# Fitting a minibinder to an archaeal methyltransferase

The binder covers a mostly helical surface, rich in aromatic and aliphatic side chains, on a class I SAM-dependent methyltransferase from Archaea. All complexes described here are modeled, and every binding outcome is a prediction drawn from them rather than a measurement.

Target sequence: MKILDIGCGNSKYLAKNAKEMVIGLDSSKLPGVDIVQNLEKTPLPFKKDEFDMIIASHVLEHISNFVPLIKEMWRITKNKGLIKIKTPFYSSWGQFNDPTHVRSFTPFTFDYFIGKNNYSHEVKKENEFNFSIKKLRIHFGVGKSKKFNWLFDPIINLNKKFYCRFFAWIFPAAEIEYELIVLK

Starting binder sequence: SKNLSPEERKEQERKDPMIVILMGEWMAIATAGAMALLATGDKKEAKEIIKALKRISREYAKKIRALQ

Here is the predicted structure of the unmutated complex.
């Protein structure tokens, strides 16, 4: 199982077993980084269909060249391969502390990249690339607050549309998690 | 997805205001509960507050699921 951790920093994904090969990619030369690469520059230095899984943990909020990077993540991941994404949720006050953040995320951001609605033409040509959403979860807290997610996440996630429309700013959440399946 | 028949859409539109009300009620309770947890210095009181929030969360989740 070949795994790419993009924007891995000092916290590269740890292989769960000997069958997992993890490649760490970051724009900075840090311990554990296998490839130094600017994610704003595409194409990425990988062949099509190279990876079984990509991890993008707390990196995409920094990327200005977003749509081309998503297309590259599709290209280099195998058919039915998994892309695991975690980002700050748009109502997290803490995300505004980091001056390098250039975008925020909602449960519906990746709807523009899937082929089931009228919005896809804004970011892709018909049949250019596609995904399905395996997992979409809003998390109340991160770090020490994560211990309360079992209590607060359930109702937030029962109706994400109403949460976002009416409640996200008065009962904020910290993180949103996606799992996308690559479709070729 | 959004593939509701006209009859199903009408029924969902009738239920949607109640879903919003129930979510709003829970969020208000959760906010007050979080404030109470921050205000208490007593572990026994904190456990009682968490236990109550858990029970109420389950009751609200059940009601909301029934409407969706």
């Amino acid at each position: 199982m070949k795994i790419l951790d993009i924007g891995c920093g000092n916290s590269k994904y740890l292989a769960k077993n000997a069958k997992e090969m993890v490649i760490g990619l970051d724009s900075s030369k840090l311990p554990g980084v296998d490839i130094v690469q600017n994610l704003e520059k595409t194409p990425l230095p990988f062949k099509k269909d190279e990876f079984d899984m990509i991890i993008a943990s707390h990196v995409l909020e920094h990327i200005s060249n977003f749509v081309p990077l998503i297309k590259e993540m599709w290209r280099i991941t195998k058919n039915k391969g998994l892309i695991k994404i975690k980002t700050p949720f748009y109502s997290s006050w803490g995300q505004f502390n980091d001056p390098t953040h250039v975008r925020s995320f909602t449960p519906f951001t990746f709807d523009y990249f899937i082929g089931k609605n009228n919005y896809s033409h804004e970011v892709k040509k018909e049949n250019e690339f596609n995904f399905s959403i395996k997992k979409l979860r809003i998390h109340f807290g991160v770090g020490k607050s994560k211990k309360f997610n079992w209590l607060f996440d359930p109702i937030i996630n029962l109706n994400k549309k109403f949460y976002c429309r009416f409640f996200a700013w008065i009962f904020p959440a910290a993180e949103i998690e996606y799992e996308l399946i690559v479709l070729k | 997805s959004k593939n509701l028949s006209p009859e199903e859409r009408k029924e969902q539109e009738r239920k949607d205001p109640m879903i919003v009300i129930l979510m709003g009620e829970w969020m208000a309770i959760a906010t007050a509960g979080a404030m109470a947890l921050l205000a208490t210095g007593d572990k026994k009181e904190a456990k009682e507050i968490i236990k109550a929030l858990k029970r109420i969360s389950r009751e609200y989740a059940k009601k909301i699921r029934a409407l969706q």

The binder has 68 residues and two helices, so every residue below with a three-digit number belongs to the target. Each step edits the best design so far, called the parent.

## The second helix

What does isoleucine in place of Ser57 do? The serine only grazes target Leu151 and Ile155. The variant underperforms the parent in silico and is dropped. It has no reliable placement on the target, so crowding by the larger, branched side chain is only a guess.

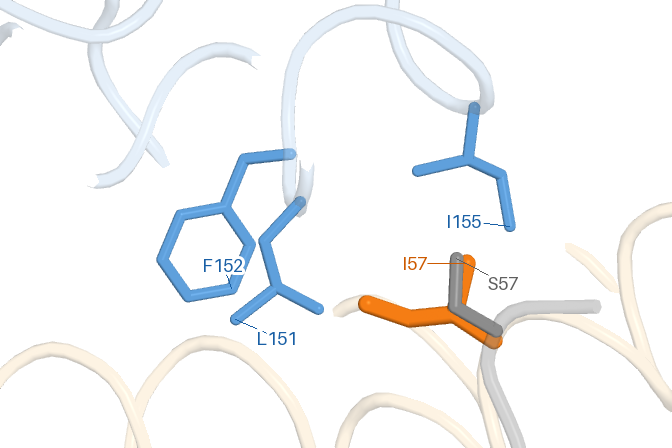
Isoleucine in place of Ser57 near Leu151, Phe152 and Ile155, with the old side chain gray, the new one orange and target residues blue. Dashes in these pictures mark polar contacts in a single prediction; the description keeps to bonds found in a majority of the models.

How about lysine in place of Arg58? The arginine makes no lasting target contact. This step ties with the parent in silico and is not kept. Lysine also stays off the target, and preserving the positive charge probably changes little.

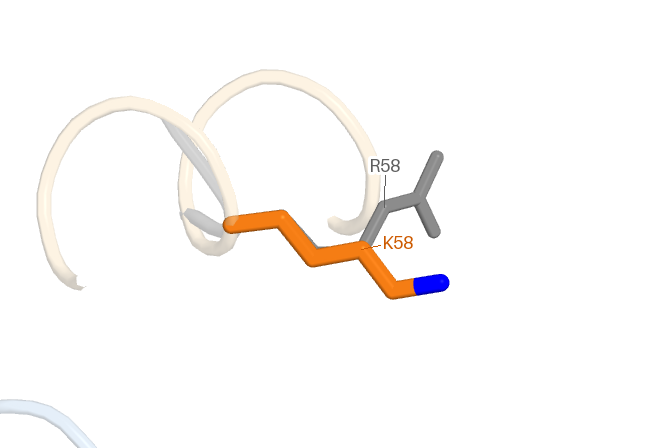
Lysine in place of Arg58, with no target residue close enough to show.

## Around target Phe162 and Phe167

What follows from valine in place of Ile19, leucine in place of Val20 and asparagine in place of Gln68? Ile19 rests on target Phe162, and Val20 on Phe162, Phe166 and Phe167. Gln68 lies against Asn159, hydrogen bonding to it and to the Leu158 backbone. In silico the trio underperforms, and the parent stays. No dependable complex emerges, which suggests that even conservative edits can together upset the fit.

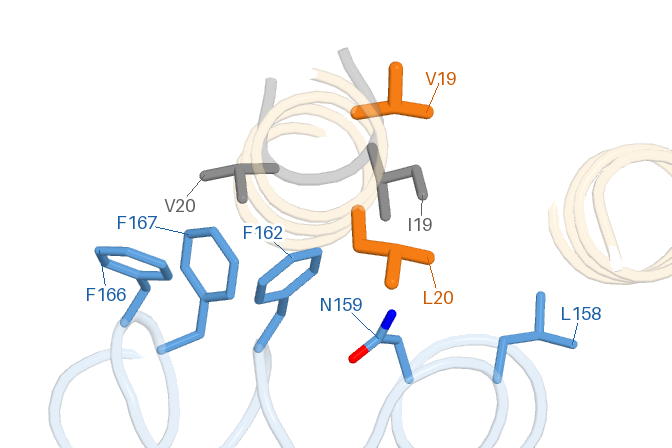
Valine in place of Ile19 and leucine in place of Val20, overlaid on the parent's pose near target Phe162, Phe166 and Phe167.

What if leucine in place of Val20 comes with alanine in place of Gly24 and tyrosine in place of Ala61? Val20 meets the same phenylalanines, while Gly24 brushes Phe167 and Ala61 brushes Ile155 and Leu158. The result is level with the parent in silico, so the parent remains.

Leu20 keeps only Phe162, Ala24 meets Phe162 and Phe167, and Tyr61 reaches Pro154. Elsewhere, binder Met23 trades Phe167 for Leu158, and Asp16 and Ile19 lose Phe162. The gains and losses may cancel.

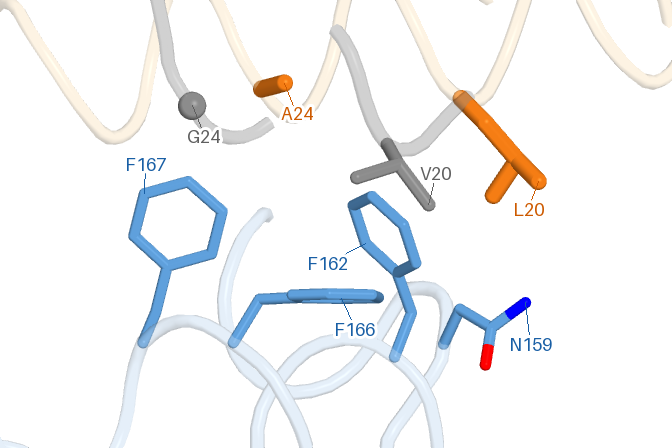
Leucine in place of Val20 and alanine in place of Gly24, beside target Phe162, Phe166 and Phe167.

## The center of the patch

How does the binder take isoleucine in place of Gly24, with tryptophan in place of both Ala30 and Lys54? Gly24 skims target Phe167, Ala30 sits against Phe152 and Phe171, and Lys54 lies on Trp150. This combination underperforms in silico and is set aside. Its position on the target is uncertain. All three edits add bulk, perhaps more than the interface can hold.

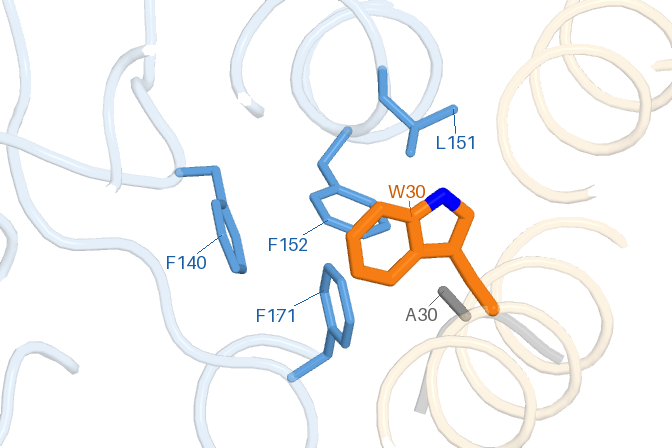
Tryptophan in place of Ala30, overlaid on the parent's pose near target Leu151, Phe152 and Phe171.

What comes of alanine in place of Pro17, phenylalanine in place of Met27 and isoleucine in place of Thr40? Met27 contacts target Ile156, Tyr163, Phe167 and Phe171, while Pro17 in the first helix and Thr40 in the loop have no steady partner. The variant outperforms the parent in silico, and all three edits carry forward.

Phe27 keeps the methionine's partners and adds Phe152 and Ile155, although Gln68 no longer nestles against Asn159. The ring plausibly fills this aromatic hollow more fully. Ala17 and Ile40 stay off the target, but removing a proline may steady the helix, so the credit cannot be assigned.

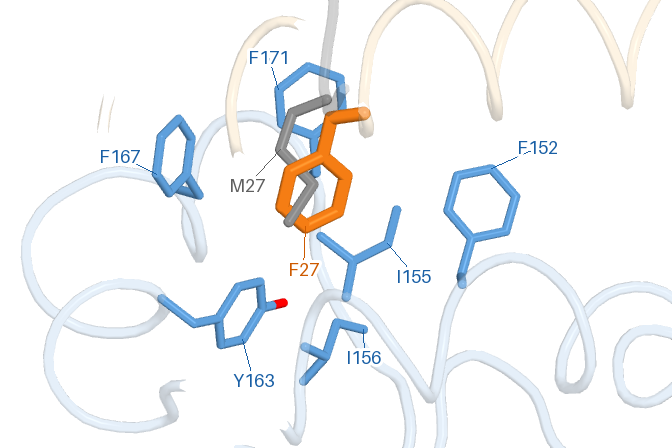
Phenylalanine in place of Met27, among target Phe152, Ile155, Ile156, Tyr163, Phe167 and Phe171.

What about arginine in place of Ile19, leucine in place of Phe27 and isoleucine in place of Leu53? Ile19 touches target Phe162, Phe27 occupies the hollow, and Leu53 meets Trp150 and Leu151. By a wide margin, this step underperforms in silico and is discarded. It yields no trustworthy pose. A charge beside Phe162 and the loss of the ring are both possible causes.

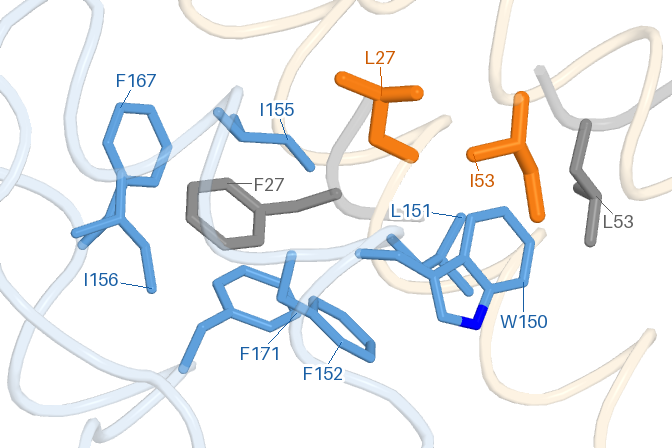
Leucine in place of Phe27 and isoleucine in place of Leu53, overlaid on the parent's pose near target Trp150, Leu151, Phe152 and Phe167.

## Toward target Phe148 and Phe152

What does phenylalanine in place of Leu37 bring? The leucine, late in the first helix, leans on target Phe148. This single edit greatly outperforms the parent in silico and is adopted. Phe37 has the same partner, so the contacts do not explain the size of the gain, though ring-to-ring packing may suit this parent.

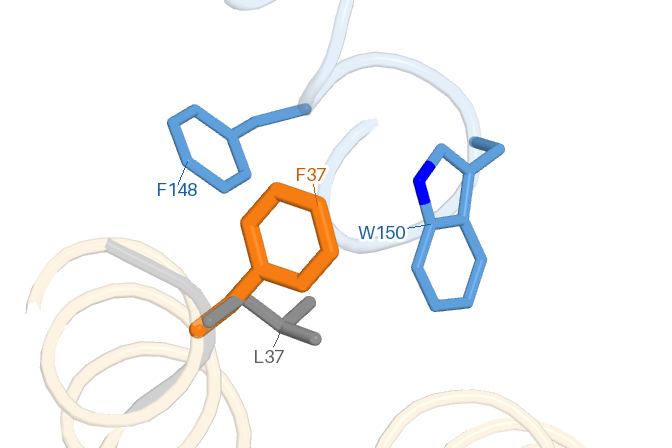
Phenylalanine in place of Leu37, near target Phe148 and Trp150.

How do glutamate in place of Ala34, methionine in place of Leu38 and proline in place of Arg65 fare? Ala34 contacts target Phe148 and Phe152, Leu38 contacts Phe148, and Arg65 lies along Leu158. Together the edits underperform heavily in silico, and none is kept. With no reliable complex to inspect, likely causes are a buried charge at position 34 and a proline disrupting the second helix.

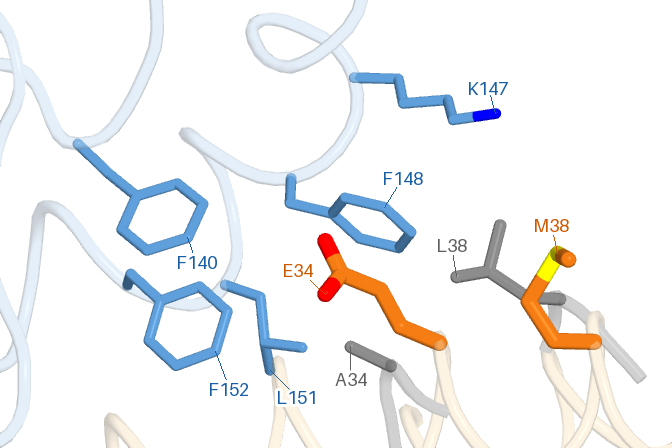
Glutamate in place of Ala34 and methionine in place of Leu38, overlaid on the parent's pose near target Phe148, Leu151 and Phe152.

What happens with leucine in place of Trp26, serine in place of Ala30 and glutamate in place of Lys63? In this parent, Trp26 covers target Pro154, Ile155 and Leu158, Ala30 meets Leu151 and Phe152, and Lys63 has no regular contact. The variant falls far behind, underperforming in silico, and the parent stands. Its placement is unresolved. Shrinking the tryptophan and setting a hydroxyl among nonpolar groups could both cost it.

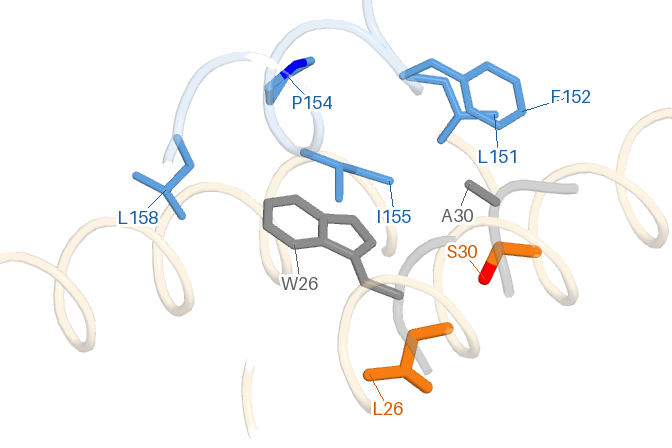
Leucine in place of Trp26 and serine in place of Ala30, overlaid on the parent's pose near target Phe152, Pro154 and Ile155.

And glutamate in place of Gly24, valine in place of Phe27 and arginine in place of Ala34? Gly24 grazes target Phe167, Phe27 fills the hollow, and Ala34 meets Phe148 and Phe152. This set underperforms in silico and is left behind.

Glu24 reaches Phe167 and Arg34 keeps the alanine's partners, but Val27 retains only Ile155 and Phe171. Binder Val20 also loses Phe167, and Met23 loses Asn159. An underfilled hollow may be responsible, as may the new charges on a greasy surface.

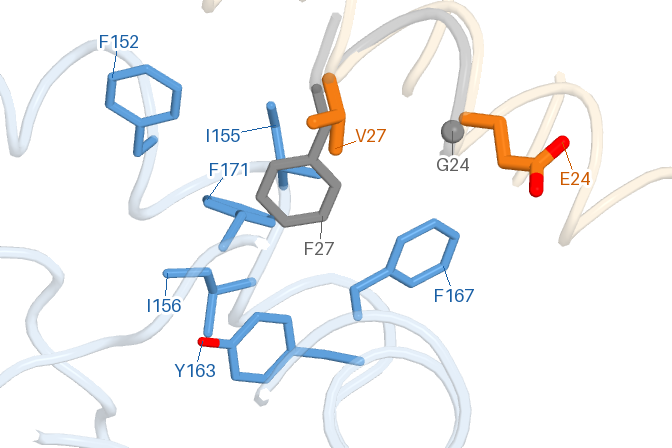
Valine in place of Phe27 and glutamate in place of Gly24, near target Ile155, Phe167 and Phe171.

## The rim and its surroundings

Does aspartate in place of Glu13 matter? This first-helix glutamate has no persistent target contact. In silico the variant roughly matches the parent, which is retained. Asp13 is also clear of the interface, and its unchanged charge probably explains the tie.

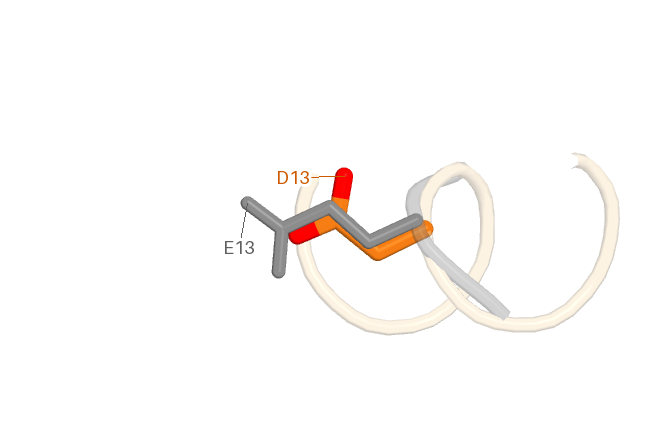
Aspartate in place of Glu13, with no target residue near enough to draw.

What about glutamate in place of Ala52? This second-helix alanine also lacks a steady target partner. The edit underperforms in silico and is dropped. Glu52 gains no contact, so the interface offers no explanation, although an effect on the binder's own fold is possible.

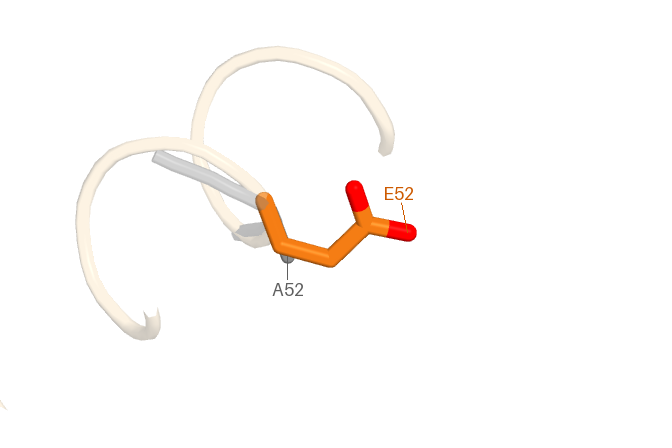
Glutamate in place of Ala52, with no target residue in range.

Where do lysine in place of Ile19, phenylalanine in place of Met23 and isoleucine in place of Gln68 lead? Ile19 touches target Phe162, Met23 lies among Asn159, Phe162, Tyr163 and Phe167, and Gln68 hydrogen bonds to Asn159. The step underperforms severely in silico, leaving the parent unchanged. No convincing pose results. The new charge, a rigid ring replacing flexible methionine, or the lost amide might each contribute.

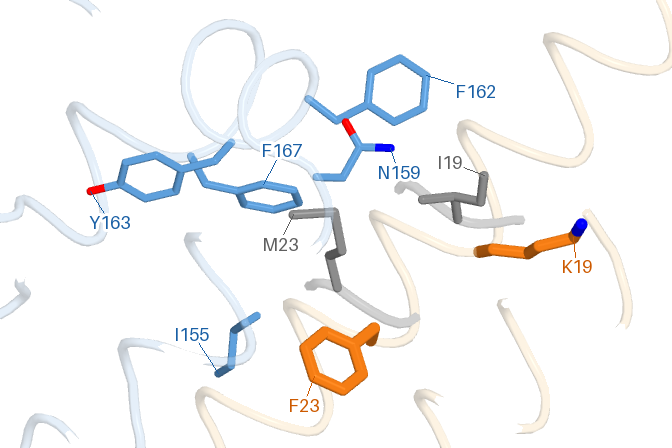
Phenylalanine in place of Met23 and lysine in place of Ile19, overlaid on the parent's pose near target Asn159, Phe162, Tyr163 and Phe167.

What results from glutamine in place of Met18, with leucine in place of both Phe37 and Glu45? Phe37 rests on target Phe148, while Met18 and Glu45 make no steady contact. This variant outperforms the parent in silico, and its edits are kept.

Leu37 again meets Phe148, and Gln18 and Leu45 stay off the target, so the contacts leave the gain unexplained. Since phenylalanine alone does much better than leucine in the earlier step, the other two edits may offset its loss or change what suits that position.

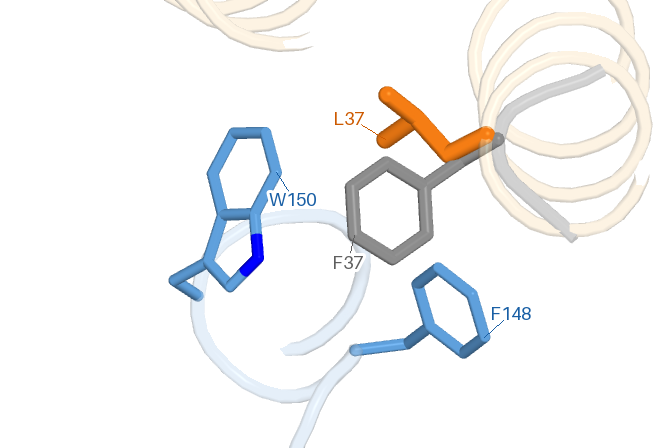
Leucine in place of Phe37, near target Phe148 and Trp150.

## The whole interface

That last variant is the best overall. It far outperforms the starting design in silico, with a confidently predicted interface, and differs from it by Ala17, Gln18, Phe27, Ile40 and Leu45.

Final binder sequence: SKNLSPEERKEQERKDAQIVILMGEWFAIATAGAMALLAIGDKKLAKEIIKALKRISREYAKKIRALQ

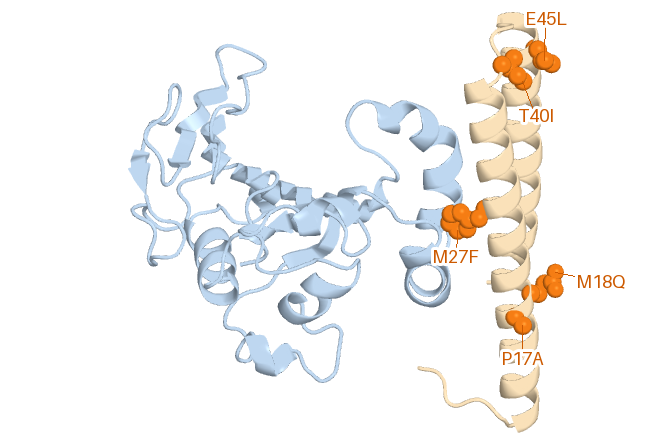
The final complex, with the target pale blue, the binder pale orange and side chains that differ from the start as orange spheres.

What does this target want from a binder? The predictions favor a largely nonpolar face on the first helix. At its center, aromatic Phe27 fills the hollow around target Phe152, Tyr163 and Phe167, and broad Trp26 covers Pro154, Ile155 and Leu158. Aliphatic Ile19 and Val20 and flexible Met23 gather at Phe162. Small alanines at positions 30 and 34 face Phe152, and leucine or phenylalanine at 37 joins Leu38 on Phe148.

On the second helix, Ile50, Leu53 and Lys54 meet Trp150, and Ile64 and Arg65 meet Leu158. The terminal Gln68 adds a hydrogen bond to Asn159.

The predictions disfavor isoleucine at 57 and glutamate at 52, each tested alone. From grouped edits, and so less certainly, they also disfavor charges at 19, 24 or 34, smaller side chains at 26 or 27, a ring at 23, bulk or polarity at 30, proline at 65 and replacing Gln68.